Q: The target is a DUF4252 domain-containing protein from the Bacteroidota/Chlorobiota group.

Target sequence: MKILSFLFLMSFFALKDSHPIFQKHQNIIQEAKDVFLYEVSEQPIASKQHKKDVEYIGDYEVLKALKITSDDAQNLKSVVLDEKNYIKDKKTCPMLGKYAIKFAKDKHYIALIVSSNTCEKVSVFSSEKSVNKQFHDLAAPNSIHQTLEKITGSSDK

Starting binder: MRELEEHIVHVRTLARLERYYRAMRRFAEENGLDERDPTLWTPERDGNGWRLRLLGPDEVLAEAA

Predicted starting complex, target first:
Amino acid sequence: MKILSFLFLMSFFALKDSHPIFQKHQNIIQEAKDVFLYEVSEQPIASKQHKKDVEYIGDYEVLKALKITSDDAQNLKSVVLDEKNYIKDKKTCPMLGKYAIKFAKDKHYIALIVSSNTCEKVSVFSSEKSVNKQFHDLAAPNSIHQTLEKITGSSDK
Amino acid sequence: MRELEEHIVHVRTLARLERYYRAMRRFAEENGLDERDPTLWTPERDGNGWRLRLLGPDEVLAEAA
């Protein structure tokens, strides 16, 4: 058959598999039907200390559910997938949780715990174990924090 | 005809909160409504749960329950 059709199809698949953080699972974020935004505790809480009547995303207590628009959801997908936000060098400062962004497609999800902007990091929790509980350092500044501040109308302390 | 009623719903889990969100988002899409309308989905913390103020028909809320 046509070589051009084959090359076009290969280009689609190659682009989907290249993400340095989410690897082949980036489509859960790209194709998420639902995007949720939460405020979370600064400190993680070990699972053996979780309380029955308290909700958690990974190890972080959910404090507040925030309303976001369809435009907000699309912006969050874009900035979370933007490789420029992630740096290779490890910061030594502690992770202090502030937000959780949850992307859901059917039964699959990826949730990012996003730090306050005093030490810009994310912690990843997912239905896909290969990406679960990984920590990644963010650039300072980064568009993930900028987008969250725009959505929430808050200046981070 | 298709009247949108205000509902106050209390949920204890994220799973139920997210189920109402999905139902309201789907309803808005199917009926050409603006998902950004603050009265369609308004979660507020209420003790160890959430209080939702929803604007939608009874059958959508019954399915999400």

A: All the structures and binding outcomes that follow are computed by a model rather than measured.

Q: Can the L14M variant out-bind the starting design?

A: No, it is predicted to fall short. In the binder's first helix, methionine touches the same target residues as leucine: Y38, E55, I57 and V62. Binder E18 stops resting against target K102, but the contacts offer little else to explain the drop. The starting design remains the running best.

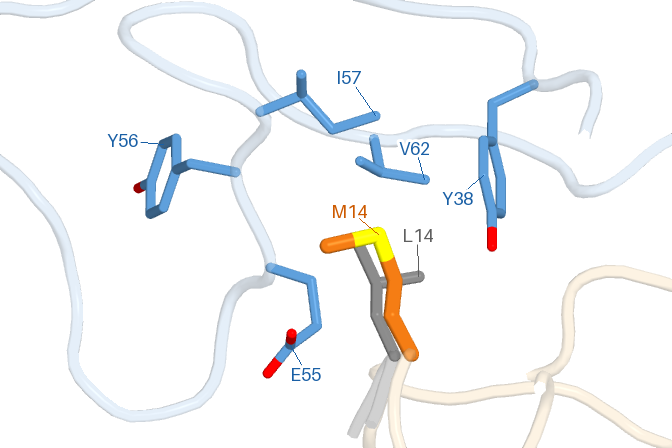
L14M beside target Y38, E55, I57 and V62, with the old side chain gray, the new one orange and target residues blue. Here and below, any dashes link polar atoms that lie close in one sampled model; a bond that most other predictions lack is treated as absent in the text.

Q: With I8V, is binding to the target tightened or loosened?

A: Seemingly neither, in the model. Position 8 lies in the binder's first strand, where neither isoleucine nor valine keeps in touch with the target, so losing a methyl group probably matters little. The mutation is not kept.

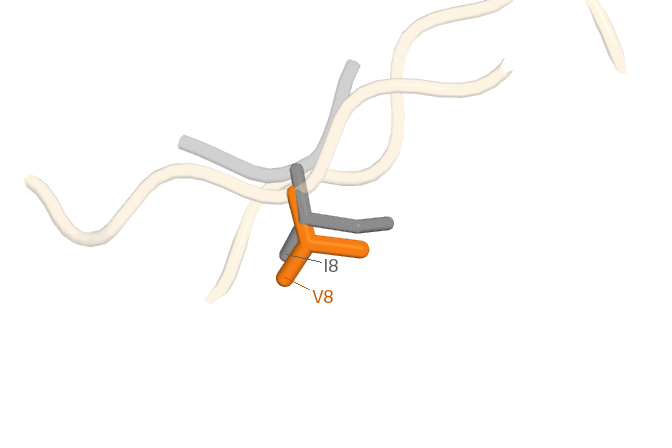
I8V, with no target residue near enough to draw.

Q: What does R45Y do to binding?

A: It weakens predicted binding. R45, in the binder's second strand, only grazes target V62 and L63, yet the tyrosine variant cannot be placed reliably. Those light contacts don't explain the loss, though a flexible, positive side chain may suit the nearby target E61 better than a rigid ring. The arginine stays.

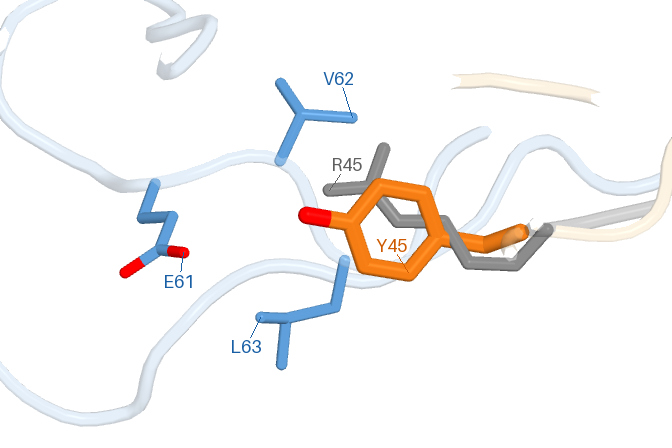
R45Y near target E61, V62 and L63.

Q: Can the E18K variant out-bind the running best?

A: No, it is predicted to fall far short. Binder E18, in the first helix, lies against target F36 and K102, hydrogen-bonds to Y38 and forms a salt bridge with K102. The variant's position on the target is uncertain, but lysine would replace that attraction with two facing positive charges, a likely reason for the loss. E18 is retained.

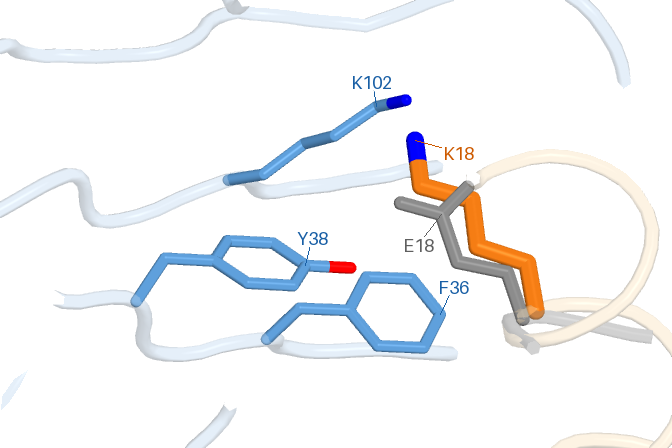
E18K overlaid on the earlier design's pose, with target F36, Y38 and K102.

Q: With Y21F, is binding tightened or loosened?

A: Tightened, by the look of the prediction. Tyrosine in this first-helix position sits against target D34 and F36. Phenylalanine keeps F36 and trades D34 for A65, while binder R25 gains a hydrogen bond to the backbone of target V35. Removing the hydroxyl plausibly lets the ring settle into more hydrophobic surroundings. This variant becomes the running best.

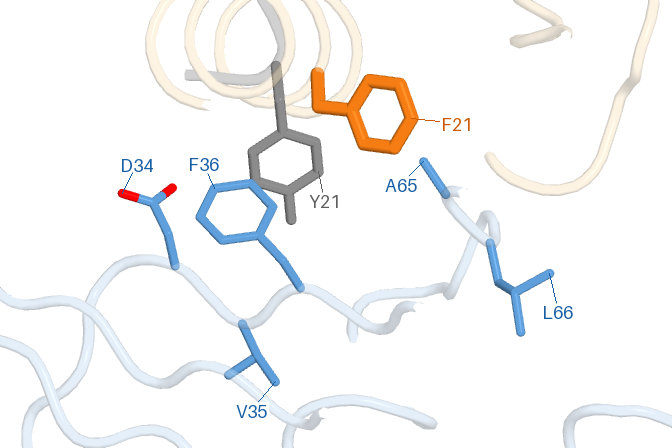
Y21F among target D34, V35, F36 and A65.

Q: What does E18L+E29Y+D37E+N48H do to binding?

A: It greatly weakens predicted binding, and no dependable arrangement of the complex emerges. Leucine cannot supply binder E18's bonds to target Y38 and K102. The step also alters E29, which hydrogen-bonds to target S70, and the loop residues D37 and N48, which meet target K67 and D53 respectively. The blame cannot be divided, and all four mutations are dropped.

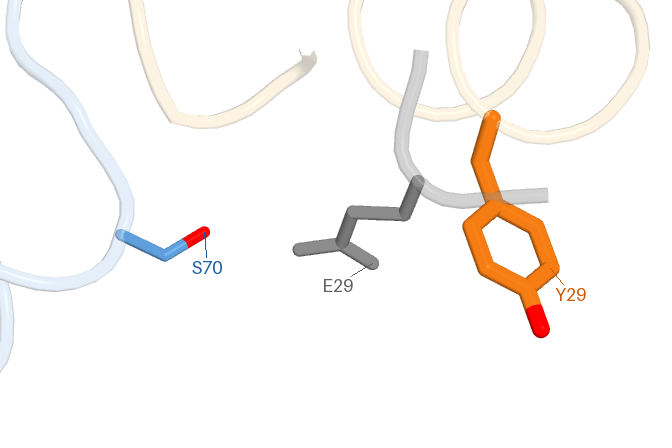
E29Y overlaid on the earlier design's pose, with target S70.

Q: Can T13S+R36N+P43F+G56P out-bind the running best?

A: No, the model puts it far behind. Binder loop residue R36 leans on target T69 and salt-bridges to D72, whereas asparagine only skims K67 and T69. Binder D37 also loses its backbone hydrogen bond to K67. F43 gains contact with target A65, L66 and K67, while position 13 still grazes E55 and position 56 stays clear. The lost salt bridge is a suspect, but this step does not isolate it. Nothing is kept.

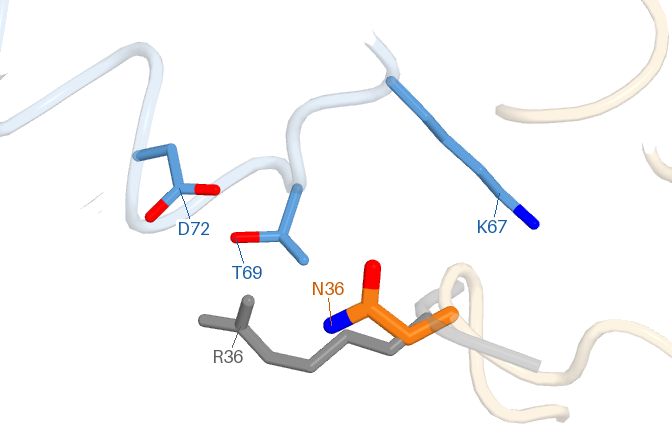
R36N beside target K67, T69 and D72.

Q: With E35L, is binding tightened or loosened?

A: Loosened, according to the model. Binder loop residue E35 touches target T69 and hydrogen-bonds to S70 through its side chain and to K67 through its backbone. Leucine merely brushes K67 and I68. A bulky hydrophobic side chain may be a poor match for this largely polar stretch of target loop. The running best is unchanged.

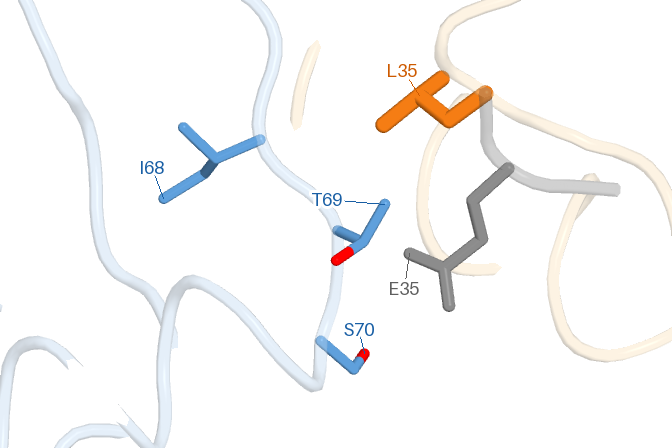
E35L next to target I68, T69 and S70.

Q: What does R36V do to binding?

A: It weakens computed binding. Valine loses binder R36's contact with target T69 and its salt bridge with D72, and binder E35's backbone bond to target K67 goes too. A short, uncharged side chain apparently lacks the reach and charge this spot favors, so R36 stays.

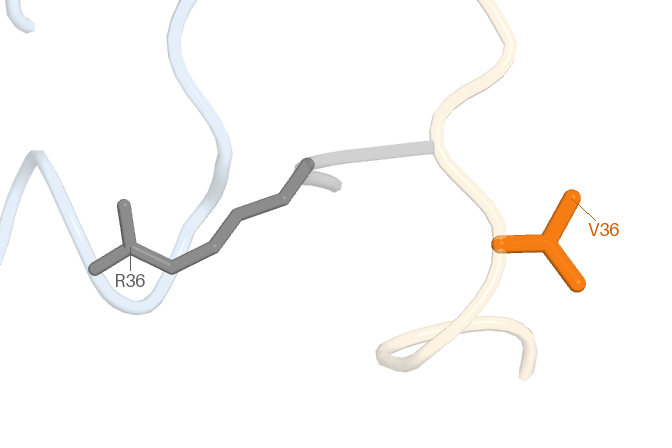
R36V with the old binder laid onto the new pose and no target residue near enough to draw.

Q: Can E18S+R22K+R36E+R45H out-bind the running best?

A: No, it is expected to bind much more weakly, and the model cannot settle on a placement. Binder E18, R22 and R36 normally pair with target K102, D34 and D72, respectively. Serine removes the first pairing, lysine keeps the charge for the second, and glutamate would set acid against acid at the third. With R45 also changed, no single cause can be picked out. The set is discarded.

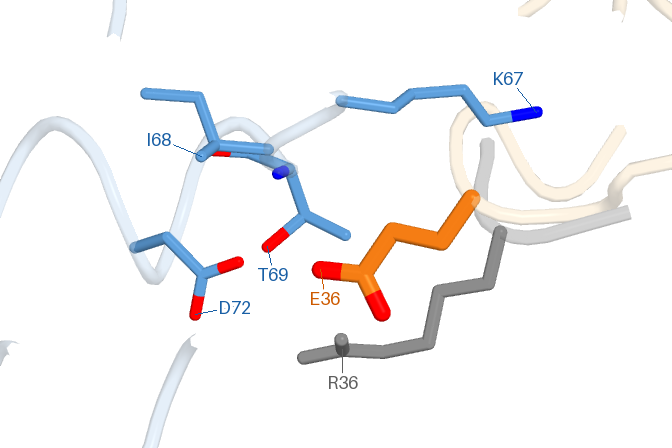
R36E overlaid on the earlier design's pose, with target K67, T69 and D72.

Q: With L17F, is binding tightened or loosened?

A: Loosened, going by the prediction. Leucine in the binder's first helix just grazes target Y38 and A65, and phenylalanine presses against both. Binder E35 and R45 add contacts with target S70 and L63, but binder R25 loses its hydrogen bond to the target's V35 backbone. The larger ring may nudge the helix out of place, so more contact need not mean a better fit. L17 stays.

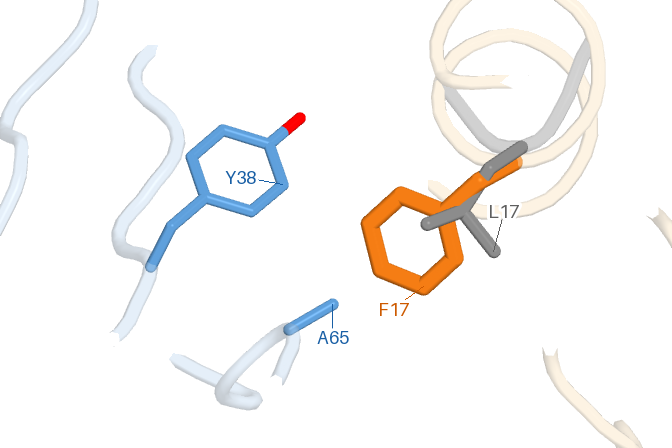
L17F beside target Y38 and A65.

Q: What does L14G+E18D+R22G+N48S do to binding?

A: It sharply weakens predicted binding and leaves the binder's placement unresolved. The glycines remove the side chains that cover the patch around target Y38 and pair with target D34, and they may destabilize the helix. Aspartate keeps binder E18's charge with less reach, and serine shortens the residue touching target D53. Any of these could contribute, and none is kept.

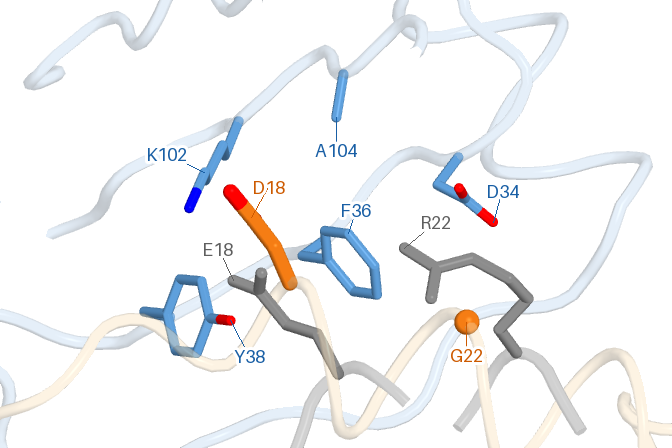
E18D+R22G overlaid on the earlier design's pose, with target D34, F36, Y38 and K102.

Q: Can the E35S variant out-bind the running best?

A: Yes, it is predicted to. Serine gives up glutamate's hydrogen bonds and only skims target K67, I68 and T69. However, binder E29 gains a bond to the target's S70 backbone, and binder F21 and R36 now lean on K67. Binder D37 loses its bond to K67, and W50 its contact with target E55. Unlike leucine, a small polar residue may give its neighbors room to engage the target. This is the new running best.

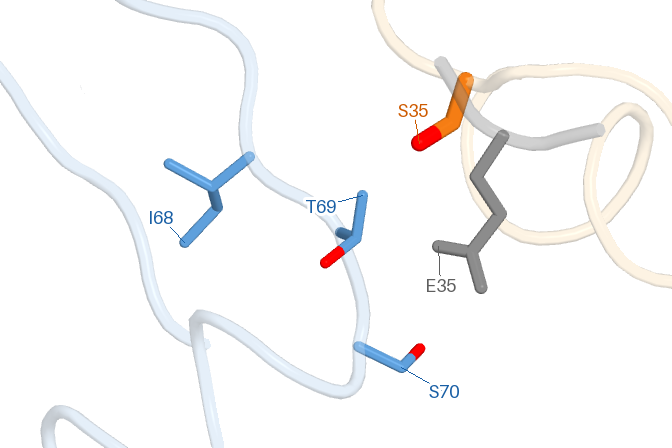
E35S next to target I68, T69 and S70.

Q: With T13S+E29A+S35E+L61A, is binding tightened or loosened?

A: Loosened a great deal, in the model. Binder E35 recovers its old bonds and D37 regains target K67, but alanine loses E29's hydrogen bonds to target S70. Binder F21's contact with K67, R36's backbone bond to it and R25's bond to target I68 also vanish. Contacts at positions 13 and 61 are unchanged. Losing E29 while undoing the serine is a plausible cause, though the effects aren't separated. The set is rejected.

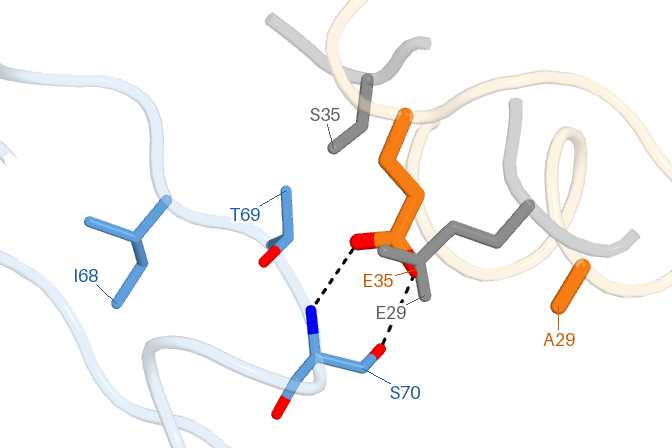
S35E+E29A near target I68, T69 and S70.

Q: What does R36N do to binding on its own?

A: It greatly weakens predicted binding. Asparagine keeps the backbone hydrogen bond to target K67 and touches T69, but loses the salt bridge with D72 and close contact with K67 and I68. Binder R45 also loses a salt bridge with target E61, and the contacts regained by binder D37 and W50 don't compensate. As with valine, length and positive charge seem to be what is missing. R36 remains.

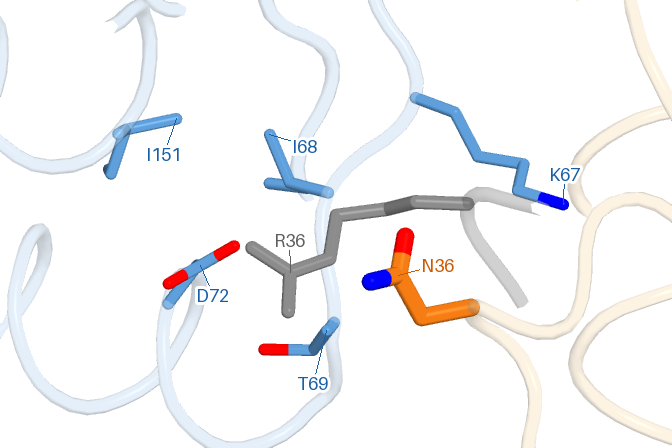
R36N among target K67, I68, T69 and D72.

Q: Can the E29L variant out-bind the running best?

A: No, its computed binding is far weaker. Binder E29 hydrogen-bonds to both the side chain and backbone of target S70, which leucine's side chain cannot do. Binder F21 also slips off target K67, though S35 gains a bond to the target's I68 backbone. This single mutation suggests that E29 anchors its end of the helix, and the glutamate stays.

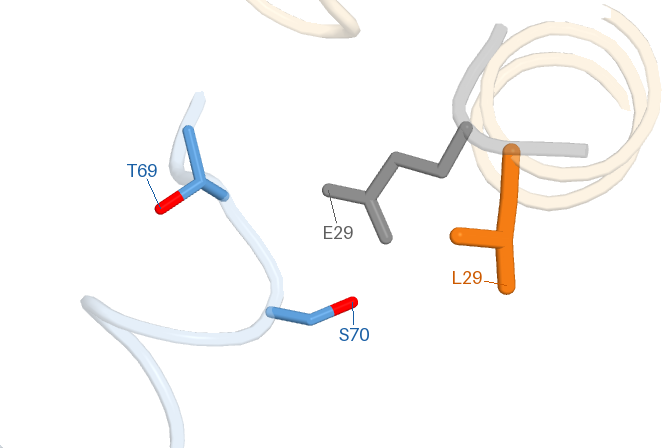
E29L beside target T69 and S70.

Q: With E5R+I8V+L14M+P43A, is binding tightened or loosened?

A: Tightened, the model suggests. Binder M14 adds target I57 to the Y38, E55 and V62 that leucine touches in the running best. A43 gives up proline's contact with target K67 and just brushes A65, while strand positions 5 and 8 make no lasting contact. In the starting design, L14M alone lowered predicted binding and I8V was neutral, so the gain may depend on context or on the other mutations. The contacts don't settle which. All four are carried into the running best.

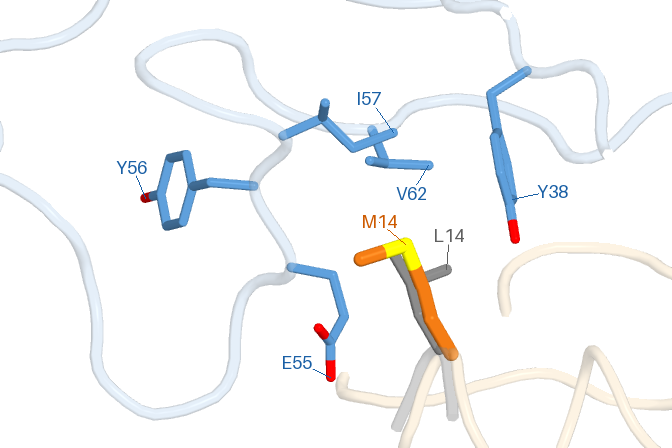
L14M among target Y38, E55, I57 and V62.

Q: What does T13S+M14R+F21L+W41V do to binding?

A: It weakens predicted binding by a wide margin. Binder R14 gains a salt bridge with target E55 and a bond to the Y56 backbone, but leaves V62 and brings positive charge close to K102. Binder L21 keeps target F36 but loses A65 and K67. Binder positions 41 and 36 lose their backbone bonds to K67, while position 13 still only grazes target E55. Charge repulsion and smaller hydrophobic side chains may both contribute. None of these is kept.

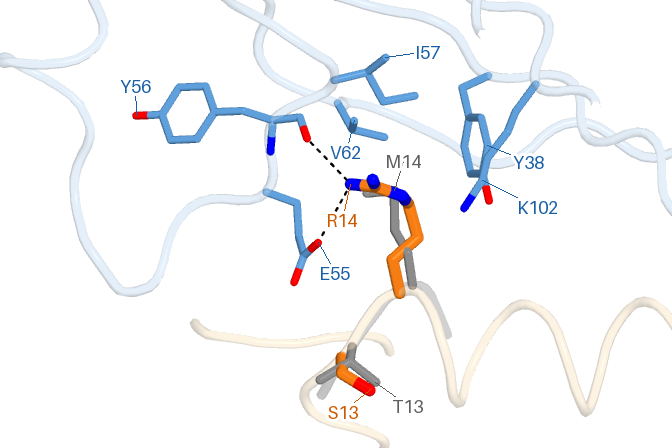
M14R+T13S near target Y38, E55, Y56, V62 and K102.

Q: Which design comes out best overall?

A: The one carrying E5R+I8V+L14M+Y21F+E35S+P43A. It is predicted to bind far better than the starting design, and its interface is modelled with confidence.

Final binder: MRELREHVVHVRTMARLERYFRAMRRFAEENGLDSRDPTLWTAERDGNGWRLRLLGPDEVLAEAA

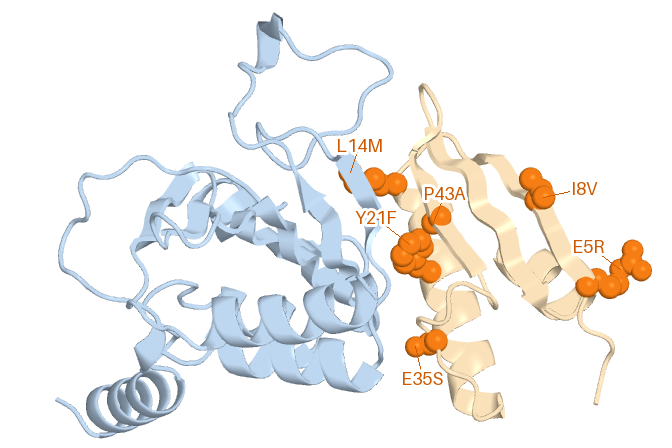
The final complex, with the target pale blue, the binder pale orange and side chains that differ from the start as orange spheres.

Q: What does this target want from a binder?

A: The predictions favor a helix with a hydrophobic face and well-placed charges. Binder position 14 suits leucine or methionine against target Y38, I57 and V62, and position 21 favors phenylalanine over tyrosine against F36 and A65. Single mutations give the clearest support to glutamate at 18 for target Y38 and K102, glutamate at 29 for S70, and arginine at 36 for D72. Beside that arginine, position 35 does best with a small, polar serine.

Binder R45 pairs with target E61 and is preferred to tyrosine. Binder R22 and R25 engage target D34 and the V35 and I68 backbones, while W41 and N48 meet target K67 and D53, though none of these four is tested alone.

The predictions disfavor positive charge facing target K102, shorter neutral residues at binder position 36, leucine at 29 or 35, and a bulky ring at 17 or 45.